User: A glutamate on a strand of the target, a DUF4156 domain-containing protein, pairs with arginines on the first helix of an 89-residue minibinder. What happens as that binder is changed?

Target sequence: MKTPSKTLLTLMAMATLCACSTQLTEQGLNVSLVTATSSNQCNLIRMFTVRGAGADETLRMALNEAGALGADSMAVADGKETSDGAEITGAALICRQ

Starting binder: SISKRMRRRLIWAILNYILEVLEEKKKNDDDKKEIIEELMEEAEEIKKEAEEGNEDAIEKFKILAEKIREVFKDDDGFGVVDAVDLFDN

This is the structural model for those sequences.
Amino acid sequence: MKTPSKTLLTLMAMATLCACSTQLTEQGLNVSLVTATSSNQCNLIRMFTVRGAGADETLRMALNEAGALGADSMAVADGKETSDGAEITGAALICRQ
Amino acid sequence: SISKRMRRRLIWAILNYILEVLEEKKKNDDDKKEIIEELMEEAEEIKKEAEEGNEDAIEKFKILAEKIREVFKDDDGFGVVDAVDLFDN
Repeated sequence: MKTPSKTLLTLMAMATLCACSTQLTEQGLNVSLVTATSSNQCNLIRMFTVRGAGADETLRMALNEAGALGADSMAVADGKETSDGAEITGAALICRQ
Repeated sequence: SISKRMRRRLIWAILNYILEVLEEKKKNDDDKKEIIEELMEEAEEIKKEAEEGNEDAIEKFKILAEKIREVFKDDDGFGVVDAVDLFDN
């Protein structure tokens, strides 16, 4: 059964910014983090960049974005601290058939 | 290209992600409930060490990641981190 609360969470992230907290969606929970070595047999959907208040929130945002793009996996291509938090560049990947 | 400070913060963040995944797996897998609970306890300890700046946390994290991969190696579609090469140093 699809849970409307997970879909609503994605839409509500724009409306509930005052919470400043990002929860993993069902799609994001199913994304595997992979490395360059383990990702060499994967097909790239696309690169993307997310920004959040800290590494934890930004990683969750990245995983959710990869899941929303239809990926089964994500590689962290880059990450840096910003004055306001963190920025992560991820690669949304299809690694499983 | 990930800074050393960001690596420590990413390990902490990845452990939070692992705990959420393991909690979901615990709900859905009665056969592995006890091993999942042990993995979660280990993850919480490593998270505490990472917050304290203990550099042993990185090596313990790699060991935990290998344990998780082995425990769930037959589960298709499981989103557990293969963290052995996450940091290319």

Expert: The structures and binding effects here are computed, not measured, and may be mistaken. That glutamate is target Glu81, and the same binder helix also lies across target Ala55, Asp56, Leu59 and Leu33. Each variant is made from the running best and compared with it.

User: Is p.Met6Phe a gain or a loss for binding?

Expert: A predicted gain, and it becomes the running best. Met6, on the binder's first helix, rests against target Ala55, Lys80, Glu81 and Ala86. Phenylalanine keeps those contacts and adds Gly79 and Ile88, so its broad ring probably fills the hollow between target helix and strands more fully.

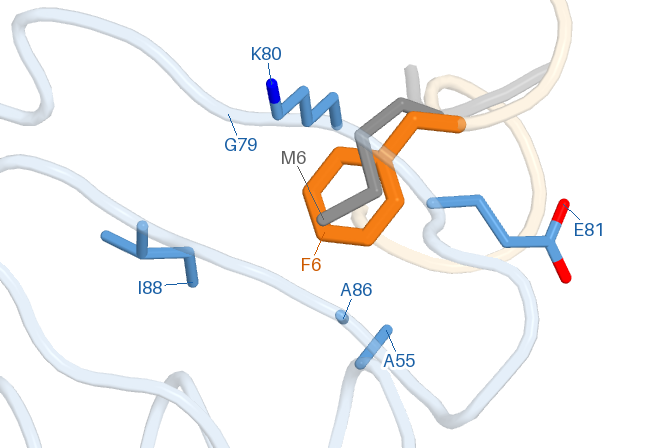
Close-up of p.Met6Phe, old side chain gray and new one orange, with target residues including Ala55, Gly79 and Ile88 in blue. Here and below, any dashes link polar atoms that lie close in one sampled model; the description keeps to bonds found in a majority of the models.

User: Is p.Val81Ile in the binder worth it?

Expert: Not for binding; no change is expected, so valine stays. Either side chain at this loop position only grazes target Leu33. Binder Ile2 gains contact with target Asp78, to no evident benefit.

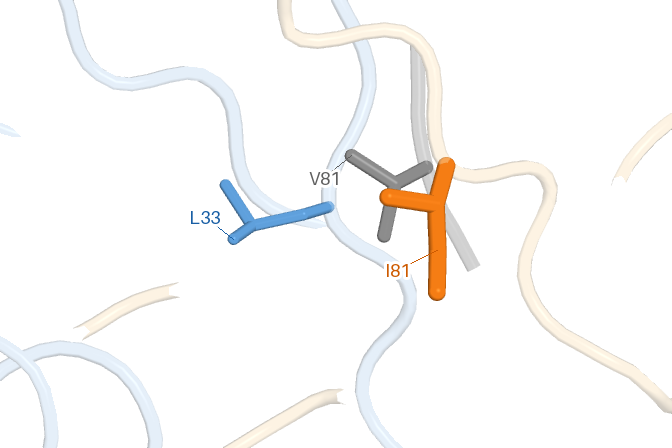
Binder change p.Val81Ile beside target Leu33.

User: Does binding go down after p.Arg5Glu/p.Ala13Arg?

Expert: Yes, it is predicted to drop sharply, and both changes are discarded. On the first helix, binder Arg5 lies near target Glu81, while Ala13 nestles against target Ala55, Asp56 and Leu59. The variant cannot be placed reliably on the target. Charge repulsion at position 5 or crowding at 13 could be responsible.

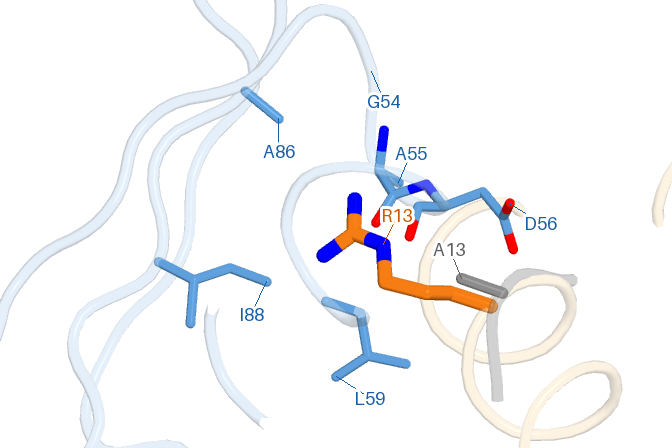
The p.Ala13Arg change, with the variant laid onto the earlier pose, near target Ala55, Asp56 and Leu59.

User: How does p.Phe6Thr affect the thermodynamic favourability of binding?

Expert: It falls steeply in the prediction, so Phe6 stays. No dependable binding arrangement emerges. Threonine is short and polar, and probably leaves empty the space the ring fills between target Ala55, Gly79 and Ile88.

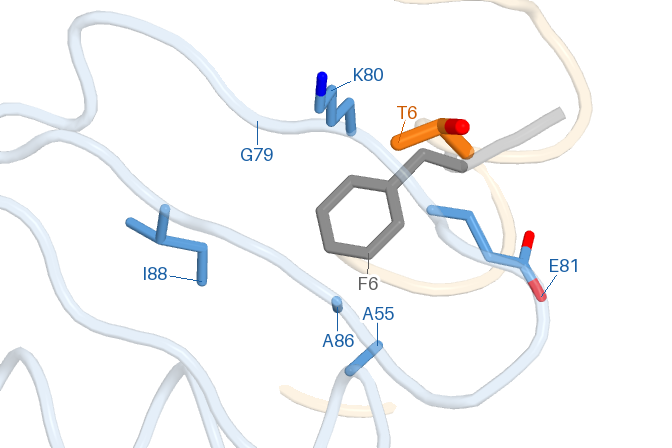
Binder change p.Phe6Thr with target Ala55, Gly79, Ala86 and Ile88.

User: Is p.Asp82Thr tolerated without loss of affinity?

Expert: Yes, with predicted affinity about unchanged, and it is not adopted. Binder Asp82, in a loop, brushes target Thr35. With threonine, their backbones form a hydrogen bond, which apparently adds little.

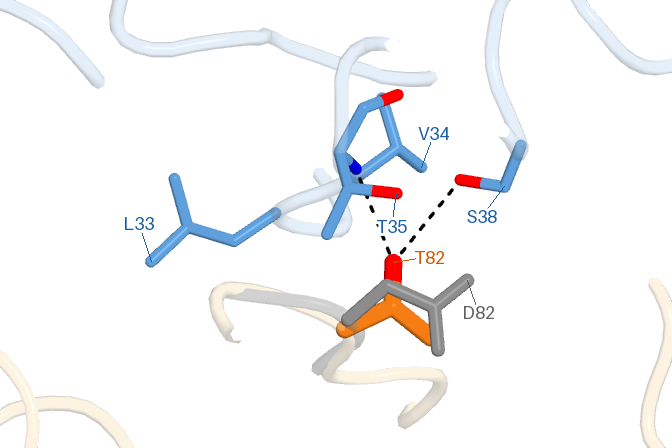
Binder change p.Asp82Thr near target Leu33, Val34 and Thr35.

User: Is p.Val21Lys/p.Glu24Lys an upgrade?

Expert: Yes, a predicted upgrade, and both join the running best. Farther along the first helix, binder Val21 hardly reaches target Leu29, and Glu24 has no steady partner. Lys21 now hydrogen-bonds to the Leu29 backbone, while Lys24 leans on Leu29 and forms a salt bridge with target Glu26. Binder Phe6 loses contact with target Ile88. Long, positive side chains seem to suit this acidic edge, though the credit cannot be divided between them.

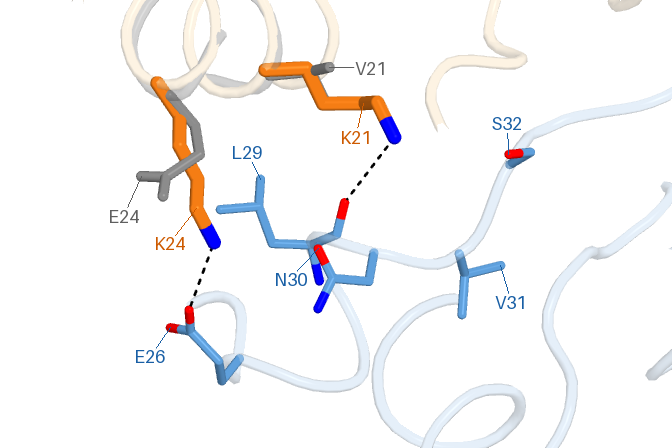
Binder changes p.Val21Lys/p.Glu24Lys with target Glu26, Leu29 and Val31.

User: Does p.Ile14Leu count as a gain or a loss?

Expert: A large predicted loss, so isoleucine stays. On the first helix, binder Ile14 touches target Leu33 and Leu59, whereas leucine reaches only Leu59. New packing by binder Phe6 on target Ile88, and binder Arg9 on target Glu81, does not compensate. The isomers are equal in size, which suggests that the branch position matters for reaching Leu33.

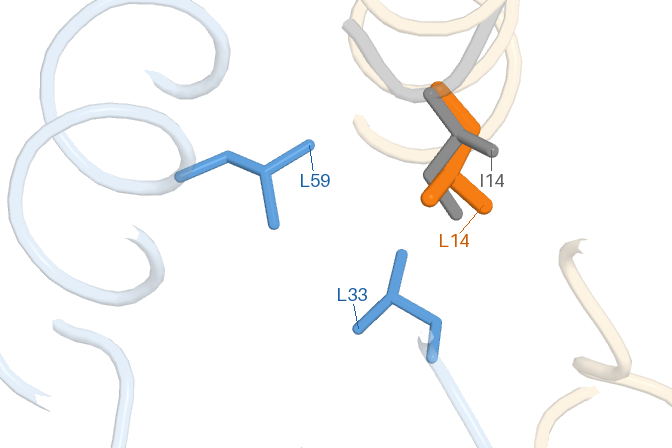
Binder change p.Ile14Leu with target Leu33 and Leu59.

User: Would p.Leu10Pro be worthwhile?

Expert: Probably not; binding is predicted to fall drastically, and it is rejected. Binder Leu10 only lightly touches target Ala55, Leu59 and Ile88, yet the variant has no trustworthy bound position. Proline cannot donate a backbone hydrogen bond and likely distorts the first helix.

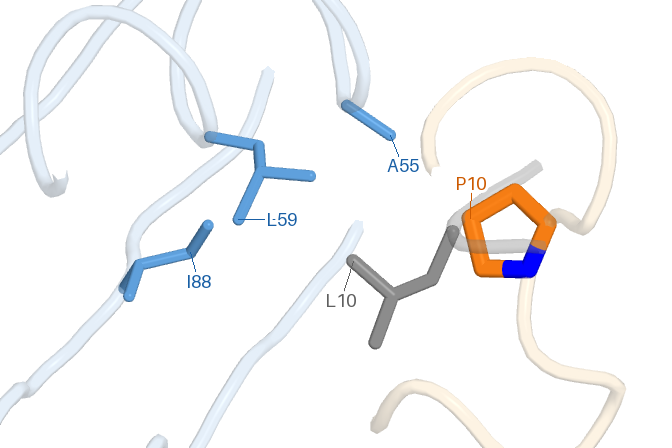
Binder change p.Leu10Pro facing target Ala55, Leu59 and Ile88.

User: Does p.Ala13Asn lower binding?

Expert: Yes, greatly in the prediction, so alanine stays. Binder Ala13 sits close against target Ala55, Asp56 and Leu59, and with asparagine the modelled complex becomes uncertain. Even this modestly larger side chain seems to lack room.

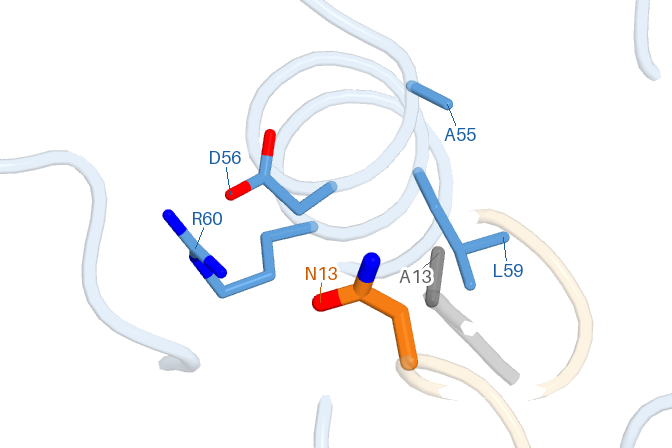
Binder change p.Ala13Asn with target Ala55, Asp56, Leu59 and Arg60.

User: What does p.Tyr17Phe do to the favourability of binding?

Expert: It goes up in the prediction, and the change is kept. Binder Tyr17, on the first helix, hydrogen-bonds to the backbone of target Val31 and lies against Leu33 and Leu63. Phenylalanine gives up the bond, keeps those leucines and gains target Leu24 and Leu29. Settling into this greasy cluster appears to be worth more than the hydroxyl.

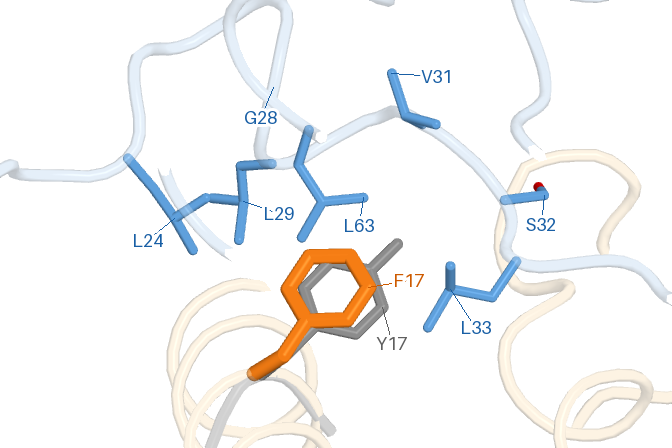
Binder change p.Tyr17Phe among target Leu24, Leu29, Val31, Leu33 and Leu63.

User: Can the binder take p.Phe78Thr/p.Asp85Gln without losing affinity?

Expert: Yes, expected affinity holds level, and neither is carried forward. Binder loop position 78 skims target Ser32 before and after. On the fourth helix, Gln85 keeps the aspartate's contact with target Thr35 and adds a hydrogen bond, perhaps too exposed to water to matter.

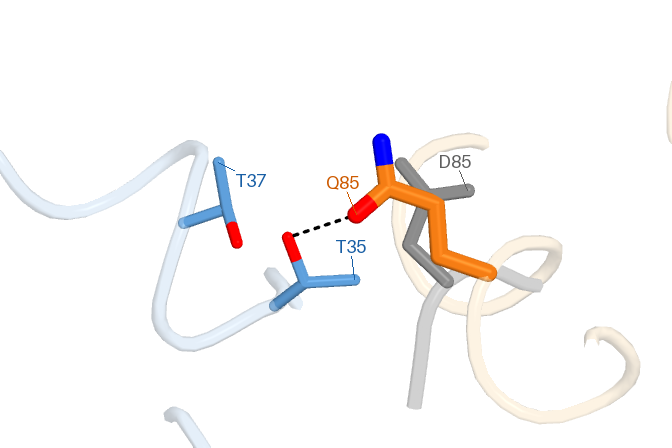
Binder change p.Asp85Gln near target Thr35 and Thr37.

User: Would p.Lys21Tyr be an upgrade?

Expert: No, a predicted downgrade, so Lys21 remains. Tyrosine still rests on target Leu29 but loses the lysine's hydrogen bond to its backbone. That loss may explain the decline, despite a new backbone hydrogen bond between binder Phe78 and target Ser32.

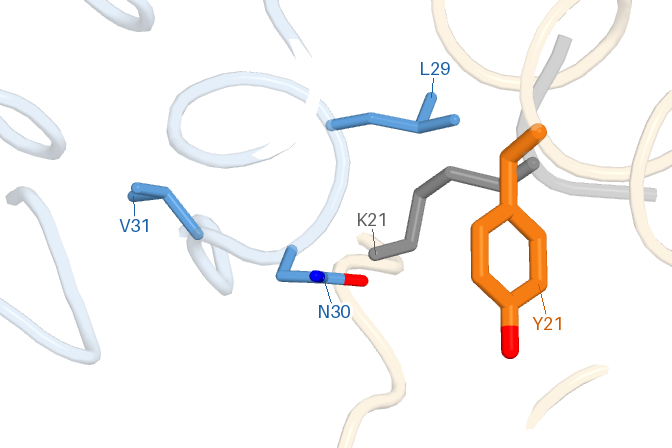
Binder change p.Lys21Tyr beside target Leu29, Asn30 and Val31.

User: Is p.Asp85Asn a gain or a loss?

Expert: Seemingly neither; the prediction is a wash, and Asp85 stays. Both side chains lie against target Thr35, so the charge at this binder position appears unimportant.

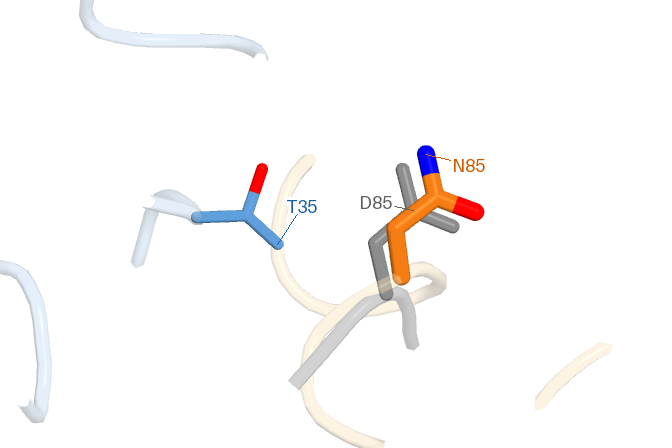
Binder change p.Asp85Asn next to target Thr35.

User: Is p.Ala13Trp worth making?

Expert: Probably not; a severe fall in binding is predicted, and it is set aside. Alanine's snug fit against target Ala55, Asp56 and Leu59 gives way to no reliable complex. As with asparagine, size is the likely obstacle.

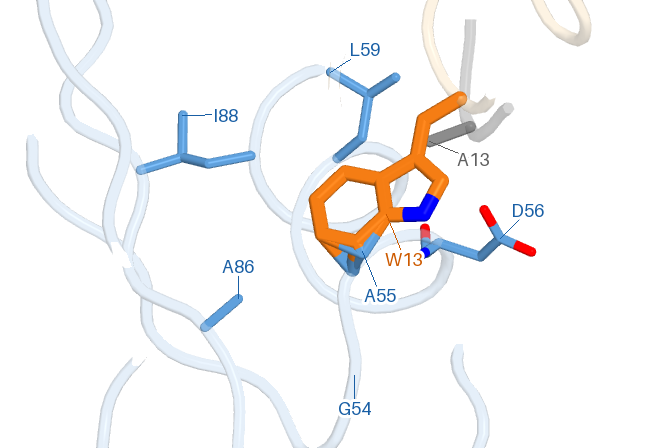
Binder change p.Ala13Trp with target Ala55, Asp56, Leu59 and Ile88.

User: With p.Ala13Leu/p.Asp82Glu, does binding go down?

Expert: Yes, a long way in the prediction, and neither is retained. Binder Asp82 only skirts target Leu33, Val34, Thr35 and Ser38, while Ala13 presses on the target helix, and the variant's placement is unresolved. The earlier results at position 13 make leucine the likelier cause, though this pair cannot prove it.

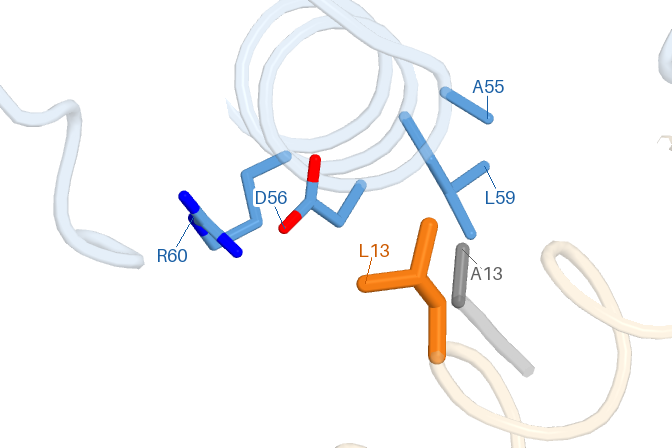
Binder change p.Ala13Leu facing target Ala55, Asp56 and Leu59.

User: How does the favourability of binding respond to p.Ile2Met?

Expert: It is predicted to rise, and this becomes the running best. Near the binder's N-terminus, Ile2 makes only glancing contact with target Val76 and Gly79. Methionine settles onto Gly79, although binder Lys21 stops packing against target Leu29. A longer, flexible side chain can plausibly lie on the strand where glycine leaves it bare.

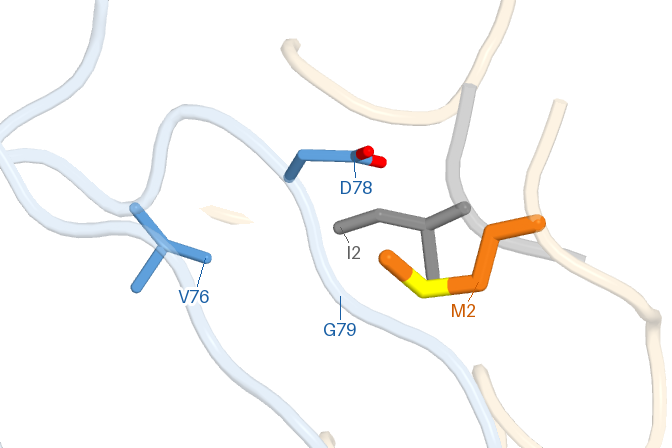
Binder change p.Ile2Met with target Val76, Asp78 and Gly79.

User: Is p.Arg9Lys/p.Gly77Asn tolerated?

Expert: Yes, with computed affinity about the same, so the running best stands. On the first helix, Lys9 preserves the arginine's salt bridge to target Glu81 and also rests against it. Binder loop position 77 remains at the fringe of target Arg96. Either positive side chain seems to serve at position 9.

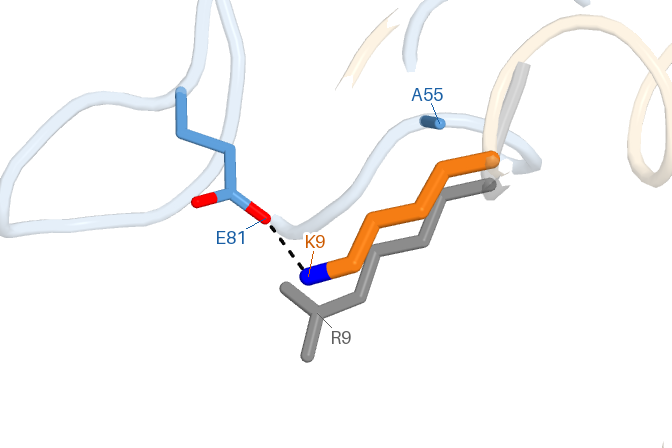
Binder change p.Arg9Lys near target Ala55 and Glu81.

User: Is p.Phe17Trp/p.Glu20Asp an upgrade?

Expert: No, a major predicted downgrade, and both are dropped. In the running best, binder Phe17 contacts target Leu24, Leu29 and Leu63; tryptophan keeps Leu63 but trades the others for Leu33. On the same helix, the shorter Asp20 scarcely reaches target Leu24, which Glu20 rests on. Binder Asp76 also loses its backbone hydrogen bond to target Arg96. Uncovering Leu24 may be costly, but neither change can be singled out.

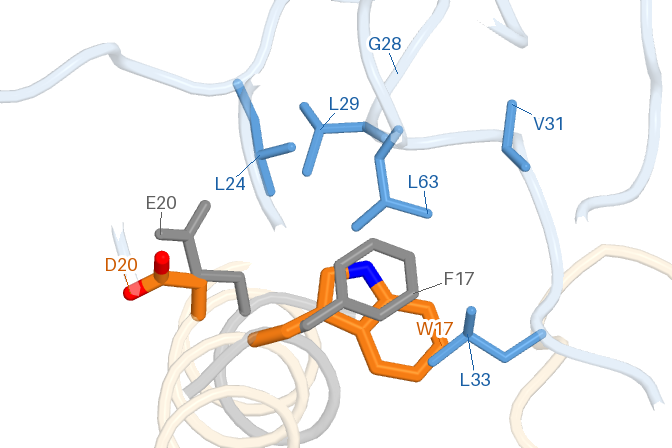
Binder changes p.Phe17Trp/p.Glu20Asp with target Leu24, Leu29, Leu33 and Leu63.

User: Is p.Leu86Met a gain or a loss for binding?

Expert: Seemingly neither in the prediction, so leucine stays. Binder Leu86, on the fourth helix, has no steady target partner, while methionine reaches target Val76. Binder Lys21 regains packing with target Leu29, and binder Asp76 loses its bond to target Arg96. These shifts may cancel.

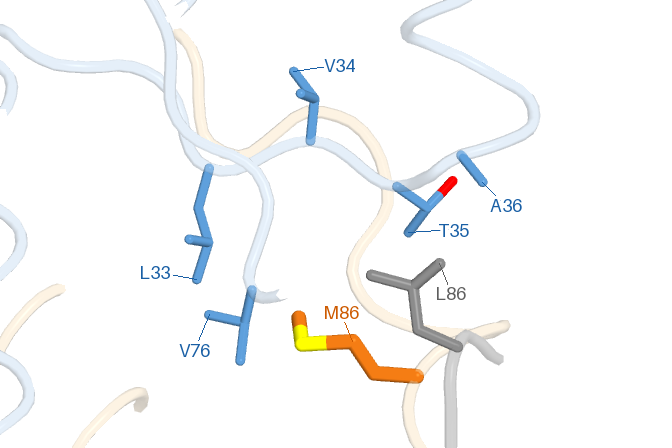
Binder change p.Leu86Met near target Leu33, Thr35 and Val76.

User: Which design comes out best overall?

Expert: The one carrying p.Ile2Met/p.Met6Phe/p.Tyr17Phe/p.Val21Lys/p.Glu24Lys. It is predicted to bind far better than the start, with a confidently modelled interface.

Final binder: SMSKRFRRRLIWAILNFILEKLEKKKKNDDDKKEIIEELMEEAEEIKKEAEEGNEDAIEKFKILAEKIREVFKDDDGFGVVDAVDLFDN

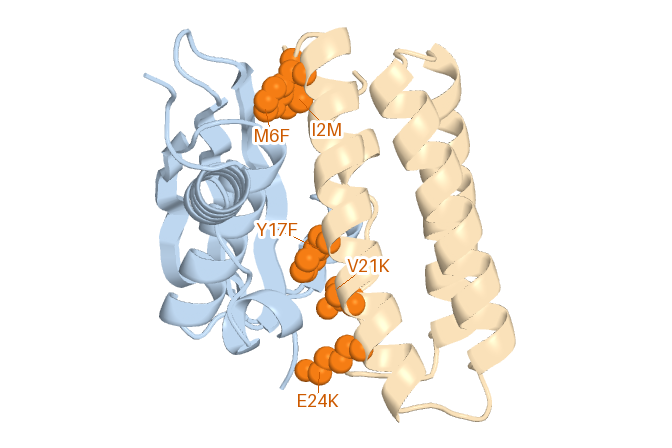
The whole final complex, target pale blue and binder pale orange, with side chains that differ from the start as orange spheres.

User: So what does this target want from a binder?

Expert: The predictions favor an unbroken first helix with closely fitted nonpolar side chains. They favor binder Met2 over target Gly79, Phe6 between target Ala55 and the neighbouring strands, tiny Ala13 against target Asp56 and Leu59, Ile14 on target Leu33, and Phe17 among target Leu24, Leu29 and Leu63.

Around that core, they favor lysines at binder positions 21 and 24, reaching the target's Leu29 backbone and Glu26. The best model also retains a positive charge at binder position 9 for target Glu81, binder Asn16 hydrogen-bonded to target Asp56, and binder Glu20 on target Leu24. The changes tried from binder position 77 onward bring no predicted gain.

In the binder, the predictions argue against anything larger than alanine at 13, threonine at 6, proline at 10, leucine at 14, tyrosine at 21, and tryptophan at 17 combined with aspartate at 20.